Substitutions in a minibinder against an Aspergillus TIM barrel domain-containing protein

The target was a xylose isomerase-like TIM barrel domain-containing protein from Aspergillus, possibly represented here by a single domain. Its site comprised a strand around an isoleucine and a phenylalanine, a neighbouring helix bearing a tryptophan, and a largely hydrophobic patch near the C-terminus. All structures and outcomes below were computed, and none was measured.

Target sequence: MLPASCSPPISTDDGFIEESHRAGGPNLCGFPSVFCGTISVEECPMEDIWTIATKWDIKIITFYMGNFKPRFELSKEPTPTLRLRAPNKSKTHWLEAAREIYQRLCEDGLHIAVEILDESYDFLSNI

Starting 64-residue binder: MAWVLELINYDLSVEEFKEIWKAFLELVREIEEKLKKEGLPSSSRKKYSFKFLGVDIVLIVVFP

Folding the sequences together gives this model.
């Protein structure tokens, strides 16, 4: 967290964060992270997710869902996450978009964190 | 197994994306069946490239 003159990021009580390279939540695993397993995507409402991203002018390059752990804390419990890669120029809207996408997943009973990540980062890091 | 959809240099309508997503899920199912019969490959990643509706689609399969 920044110096004491800076309050916690807005809406930190819902577990969403914004960083220079990513935004999303709730409770994203630490970055850099590693992919450590799959989760089912058969009922994922990707059409609605695409619509939400388009509304926010976010050009999604990559979609995938999986379990992630912080690279250097592999003993931690994995975090199921929908990870999306997009150009950083749209970053202004990432936090808002991630919240809306998460809400949409929750409407279907899918309690999966949403992470929008800068396109320059490798989303499939070594295990 | 994990799979990833990557779309390169696209301007897609919602309707076009619906068709691509449907085709992607079918391809995932087909590849999973093929891997069950043939066994897992030796590499930790395998990349499949397809063209659908004039769009280049890249499927990346990651093995545990």
């Amino acid at each position: 967290m920044l110096p004491a003159s800076c309050s916690p990021p807005i809406s930190t009580d819902d577990g969403f964060i914004e960083e220079s390279h990513r935004a999303g939540g709730p409770n994203l695993c630490g970055f850099p992270s590693v992919f450590c397993g799959t989760i089912s995507v058969e009922e994922c409402p990707m059409e609605d997710i695409w619509t939400i991203a388009t509304k926010w002018d976010i050009k999604i390059i990559t979609f995938y869902m999986g379990n992630f752990k912080p690279r250097f804390e592999l003993s931690k419990e994995p975090t199921p996450t929908l990870r999306l890669r997009a150009p950083n120029k749209s970053k202004t809207h990432w936090l808002e978009a991630a919240r809306e996408i998460y809400q949409r997943l929750c409407e279907d009973g899918l309690h999966i964190a949403v992470e929008i990540l800068d396109e320059s980062y490798d989303f499939l890091s070594n295990i | 197994m994990a799979w990833v959809l990557e779309l390169i240099n696209y301007d897609l309508s919602v309707e076009e994306f619906k068709e691509i997503w449907k085709a992607f899920l079918e391809l995932v199912r087909e590849i999973e069946e093929k891997l069950k019969k043939e066994g897992l490959p030796s590499s930790s990643r395998k990349k499949y490239s397809f063209k659908f509706l004039g769009v280049d689609i890249v499927l990346i399969v990651v093995f545990p």

The binder's first strand paired with the target's, Leu5 and Leu7 forming backbone hydrogen bonds to target Phe63 and Ile61, respectively. The binder's helix lay against target Met46, Glu47 and Trp50. Each trial introduced substitutions into the best binder so far, termed the parent sequence.

1. A2W/E6L/W21M altered Ala2, which lay against target Phe35, Glu6, which formed a salt bridge with target Arg85, and Trp21, which rested on target Met46. With these applied, binding was presumably reduced. No reliable complex was predicted, so crowding at position 2, the lost charge and the smaller helix residue all remained possible causes.

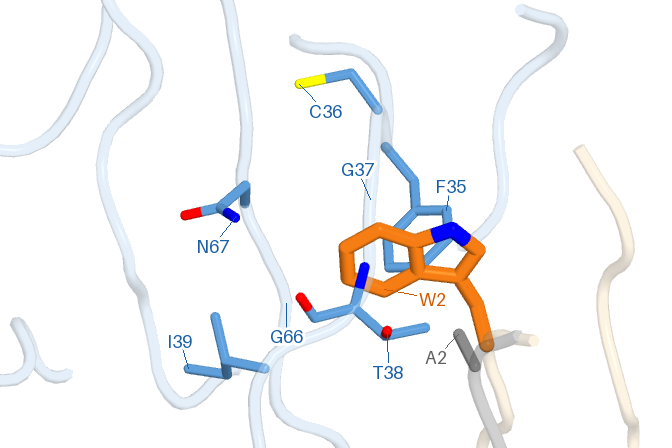
A2W laid onto the parent's pose near target Phe35 and Thr38, with the old side chain gray, the new one orange and target residues blue. In every panel, a dashed line is a polar contact in that particular model; a bond that most other predictions lack is treated as absent in the text.

2. W3F/Y10P replaced Trp3, which grazed target Phe63 and Tyr64, and the loop residue Tyr10, which contacted target Trp50 and Ile60 and hydrogen-bonded to the latter's backbone. The pair appeared beneficial to predicted binding and was retained. Phe3 remained peripheral, Pro10 met target Lys59, and Leu5 settled against target Phe63, although Glu6 lost its salt bridge. Proline may have stiffened the loop, but its contribution was not isolated.

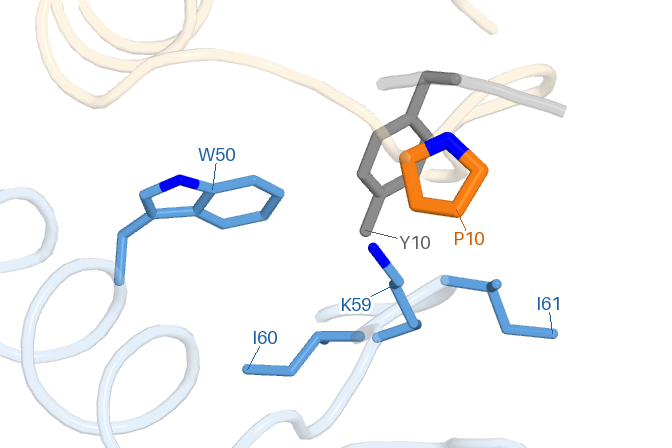
Y10P beside target Trp50, Lys59 and Ile60.

3. L7P/L12Y changed two leucines that touched target Trp50, Leu7 also bonding to the backbone of target Ile61. By the model's reckoning, the variant was a weaker binder than its parent. Tyr12 preserved the old contacts, whereas Pro7 only brushed target Ile61. Proline lacks an amide hydrogen, so disrupted strand pairing was the likelier cause.

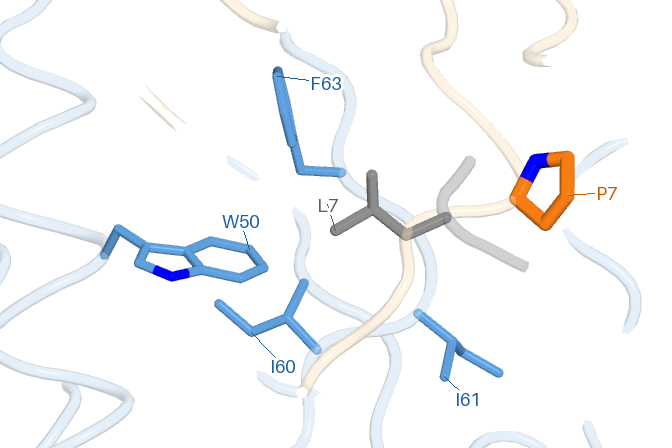
L7P beside target Trp50, Ile61 and Phe63.

4. S13N/F17S/S44M/P64D involved Phe17, which nestled among target Met46, Glu47, Trp50 and Phe63. Ser13 and Ser44 skimmed target Trp50 and Ile127, respectively, and Pro64 had no stable contact. For this variant, the modelled interface bound far worse, and no dependable pose emerged. Exchanging a central aromatic ring for a small polar group was the most plausible cause.

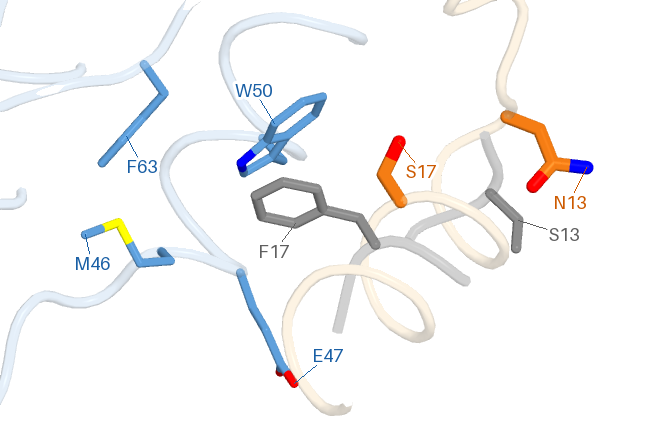
F17S and S13N with target Met46, Glu47, Trp50 and Phe63.

5. F63M replaced the binder's Phe63, which lightly touched target Ile127. In silico, affinity was on par with that of the parent, which was kept. Met63 grazed target Phe35 instead, suggesting a marginal position. New contacts from binder Arg45 to target Asp122 and Phe123 brought no evident gain.

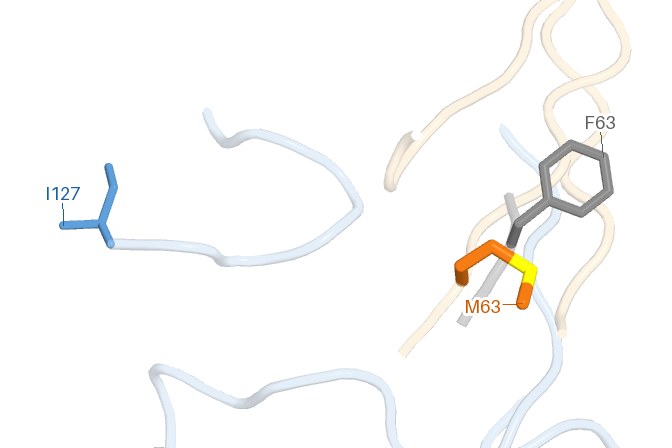
F63M near target Ile127.

6. A2L enlarged Ala2, then lying against target Phe35 and Tyr64. With A2L applied, binding was presumably enhanced, and the variant became the parent sequence. Leu2 kept both partners and reached target Ile127, probably filling a hydrophobic recess that alanine left partly empty. Binder Val14 and Pro64 also gained contacts with target Glu47 and Phe35, respectively.

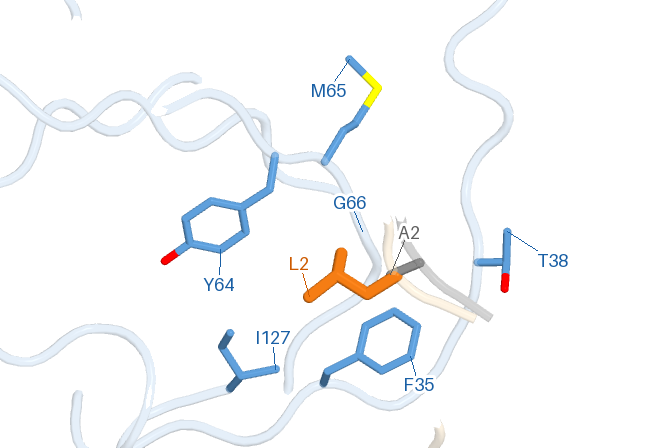
A2L among target Phe35, Tyr64 and Ile127.

7. M1Q/F3L/F17V/V62I altered Met1, backbone-bonded to target Thr38, the peripheral Phe3, Val62, which contacted target Ile127, and Phe17, seated against target Met46, Trp50 and Phe63. The combination appeared severely detrimental to predicted binding. The model could not place the binder reliably. Valine, though hydrophobic, may have been too short for position 17, and it also suits helices poorly.

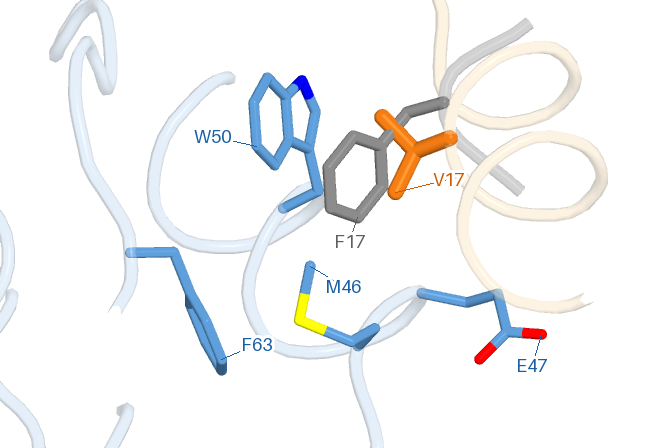
F17V facing target Met46, Trp50 and Phe63.

8. P64H replaced the binder's terminal proline, which rested on target Phe35. By the model's reckoning, the variant was a stronger binder than its parent, and it was carried forward. His64 contacted both Phe35 and Ile127 of the target, its flat ring perhaps covering more of the patch around Leu2.

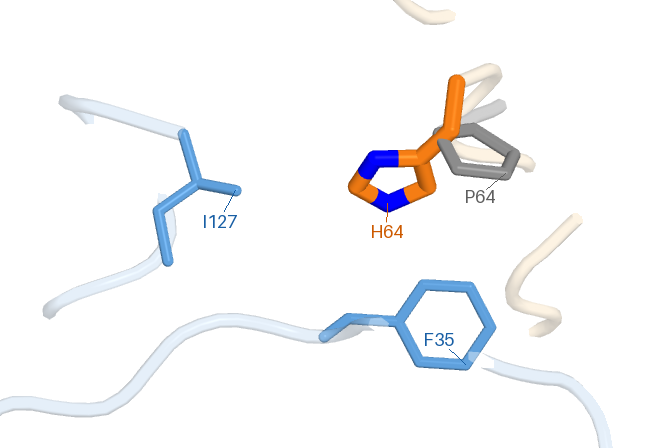
P64H beside target Phe35 and Ile127.

9. E33A removed a helix glutamate with no persistent target contact. The modelled interface bound no differently, and the substitution was not adopted. Ala33 likewise touched nothing on the target, as expected of a position away from the site.

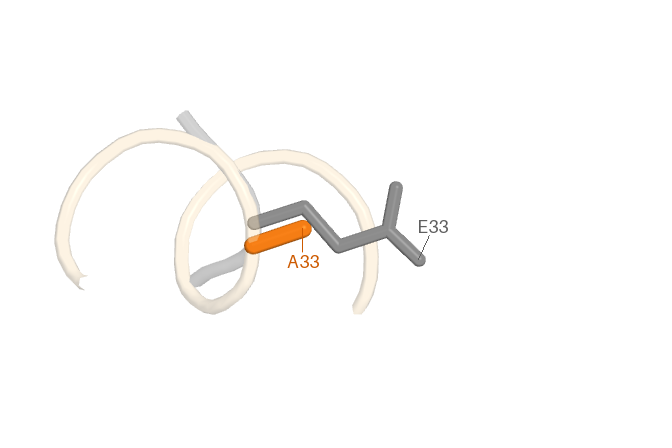
E33A, with no target residue close enough to be drawn.

10. L7I/D11N/S13K changed Leu7, which lay against target Trp50 and Phe63, Asp11, salt-bridged to target Lys59, and Ser13, at the edge of target Trp50. In silico, affinity matched that of the parent, which was kept. The salt bridge and the side-chain packing at position 7 disappeared, but Ile7 still paired with target Ile61, and His64 gained a hydrogen bond to the backbone of target Phe35. Strand pairing may therefore have mattered more than the lost contacts.

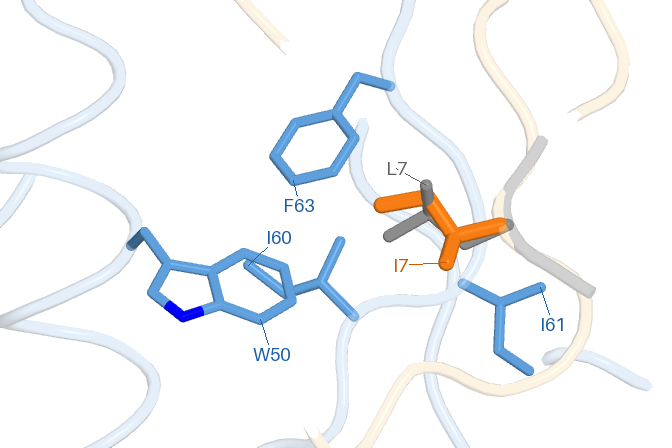
L7I beside target Trp50, Ile61 and Phe63.

11. F3I/L5W/R45F replaced the peripheral Phe3, Leu5, which paired with and lay against target Phe63, and Arg45, hydrogen-bonded to the backbone of target Leu124. With these applied, binding was presumably much reduced. Ile3 and Trp5 retained the old contacts, but Phe45 disengaged, Leu7 left target Phe63, and Glu6 approached the like-charged target Asp122. The lost bond, tryptophan's bulk and charge repulsion could each have contributed.

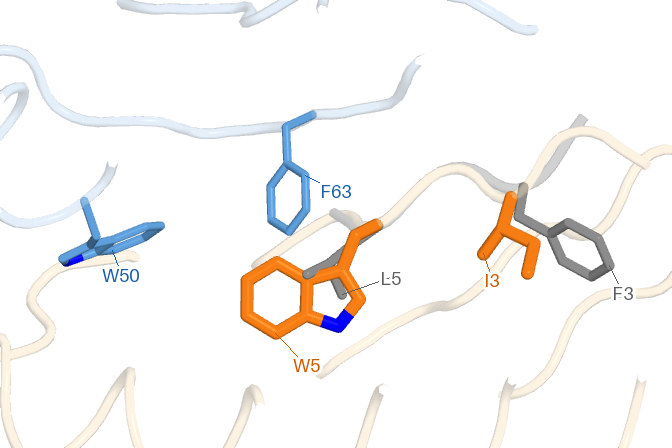
L5W and F3I near target Trp50 and Phe63.

12. M1F/F3E/F17N/K18Y altered Met1, bonded to target Thr38, the peripheral Phe3, Phe17 in its hydrophobic seat, and Lys18, which leaned on target Glu47. The set appeared strongly detrimental to predicted binding and yielded no trustworthy complex. A polar amide at position 17 probably suited target Met46, Trp50 and Phe63 poorly, although the other changes confounded this reading.

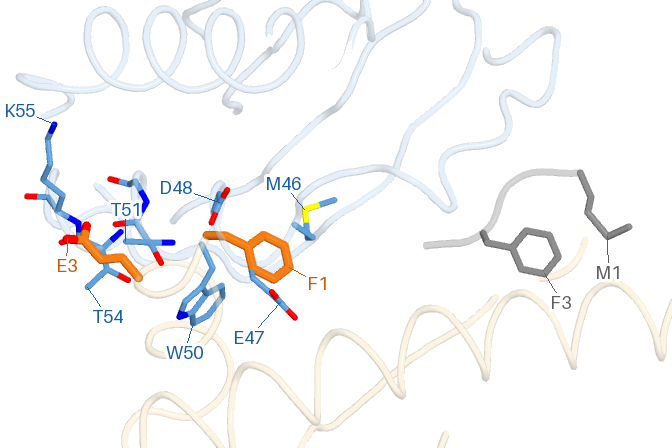
M1F and F3E laid onto the parent's pose, with target Met46, Glu47 and Trp50 among the residues drawn.

13. V4I/K18G/R29K changed Val4, against target Tyr64, Lys18, against target Glu47, and Arg29, salt-bridged to target Glu42. By the model's reckoning, the variant bound more strongly than its parent and replaced it. Ile4 extended to target Phe123, Gly18 largely withdrew from Glu47, and Lys29 preserved the bridge. Leu12 gained a backbone hydrogen bond to target Trp50, while Met1 lost its bond. Fuller hydrophobic packing at position 4 was a plausible but unisolated explanation.

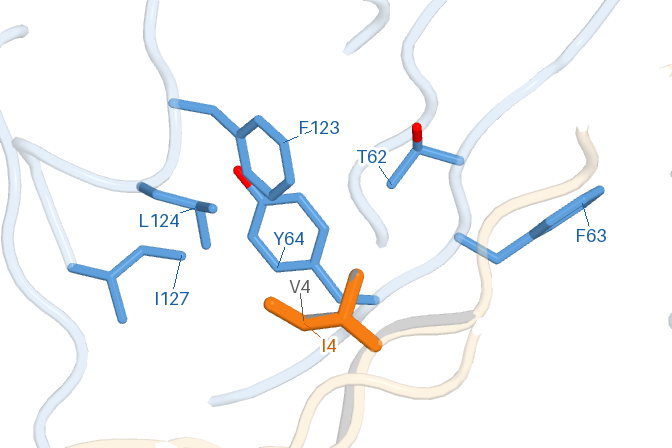
V4I beside target Tyr64 and Phe123.

14. L2I/G18N replaced Leu2, amid target Phe35, Tyr64 and Ile127, and Gly18, which scarcely reached target Glu47. For this variant, the modelled interface bound worse. Yet Ile2 added target Phe68, and Asn18 contacted Glu47. Arg45 lost its bond to target Leu124, but the contacts otherwise left the decline unexplained.

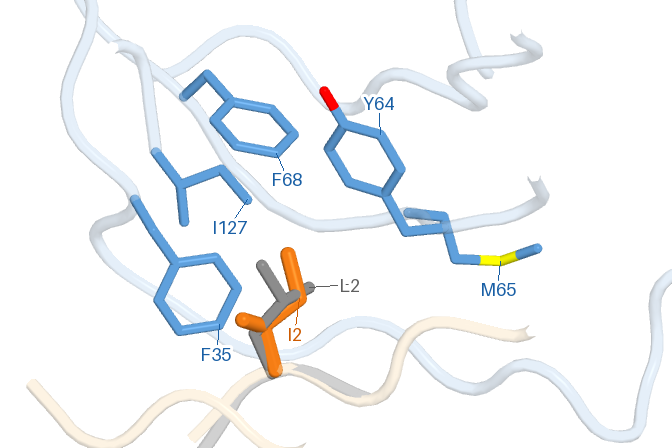
L2I among target Phe35, Tyr64, Phe68 and Ile127.

15. L2M/L12F/F17Y altered Leu2 in the same recess, Leu12, which bonded to and rested on target Trp50, and Phe17, against target Met46, Trp50 and Phe63. In silico, affinity declined sharply relative to the parent. Met2 added target Phe68, but Phe12 lost contact, and Tyr17 left Met46 and Phe63 while hydrogen-bonding to the backbone of target Ile60. Binder Leu5, Glu6 and Leu7 also lost side-chain contacts, suggesting that the tyrosine hydroxyl or the bulkier loop residue had displaced the interface.

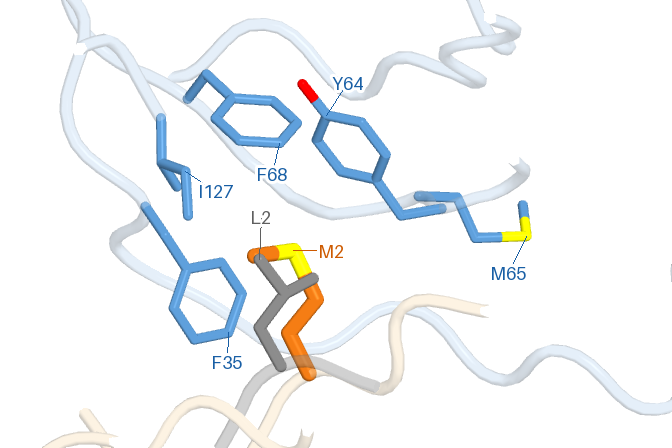
L2M among target Phe35, Tyr64, Phe68 and Ile127.

16. K46R exchanged a lysine in the binder's second strand that had no stable target contact. With K46R applied, binding was presumably maintained, and the parent was kept. Arg46 conserved the charge and also found no partner.

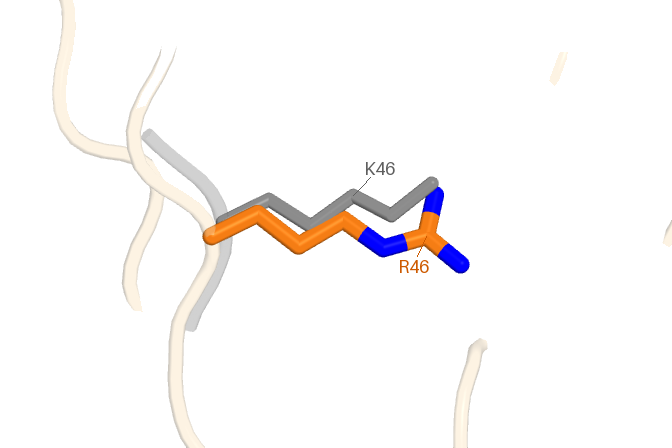
K46R, with no target residue within drawing range.

17. S13T/E19A/K22R/F63N changed Ser13, which brushed target Trp50, and binder Glu19, Lys22 and Phe63, none then in steady contact. The combination appeared beneficial to predicted binding and was adopted. Thr13, Ala19 and Asn63 added no contacts, whereas Arg22 formed a salt bridge with target Glu47. Arginine's longer reach may have accounted for the gain, though it was not tested alone.

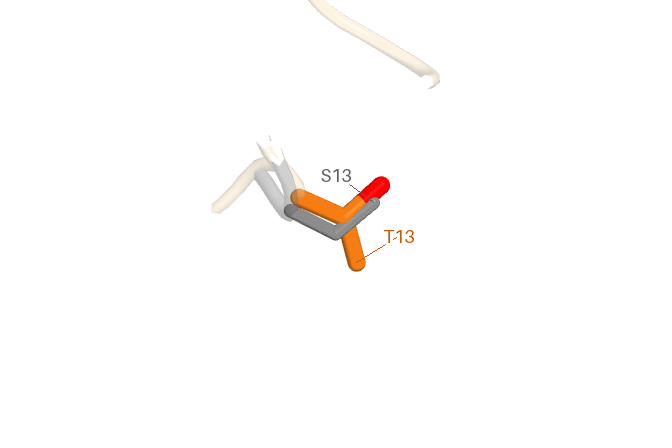
S13T, with no target residue near enough to be shown.

18. V55H replaced a valine in the binder's third strand that lacked lasting target contact. By the model's reckoning, the variant was as good a binder as its parent, which was kept. His55 also stayed clear of the target, which probably explained the indifference.

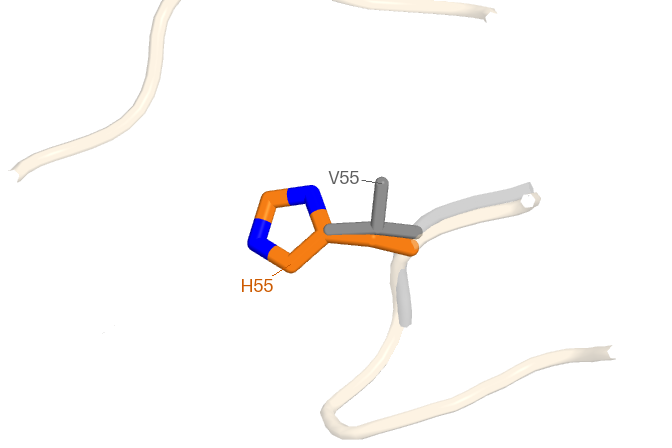
V55H, with no target residue close enough to appear.

The best design was that of trial 17, which had a confidently modelled interface and was predicted to bind far better than the starting binder.

Final sequence: MLFILELINPDLTVEEFGAIWRAFLELVKEIEEKLKKEGLPSSSRKKYSFKFLGVDIVLIVVNH

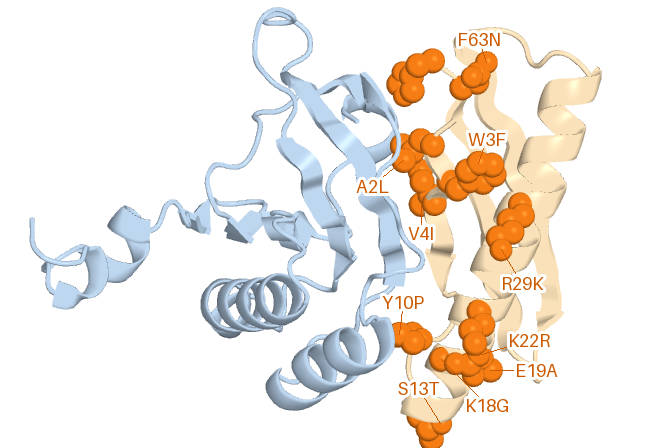
The final complex, with the target pale blue, the binder pale orange and side chains differing from the start as orange spheres.

Overall, the predictions favored an intact binder strand, with positions 5 and 7 pairing with target Phe63 and Ile61; isoleucine was tolerated at 7, whereas proline was best avoided. They also favored hydrophobic cover of target Met46, Trp50 and Phe63, supplied by binder Leu12, Phe17 and Trp21. Every variant replacing Phe17, even with tyrosine, fared far worse, although each carried other substitutions.

The clearest individual gains came from leucine at position 2 and histidine at 64, both beside target Phe35. Isoleucine at 4, against target Tyr64 and Phe123, and proline at 10 belonged to favored combinations. Around this core, the preferred design placed basic residues at 22 and 29 opposite target Glu47 and Glu42, acidic residues at 6 and 11 opposite target Arg85 and Lys59 (though either bridge could be lost), and Arg45 against the backbone of target Leu124. Variants with tryptophan at 2 or 5, or phenylalanine at 12 or 45, were disfavored, again in combination, while changes at the remote positions 33, 46 and 55 made no appreciable predicted difference.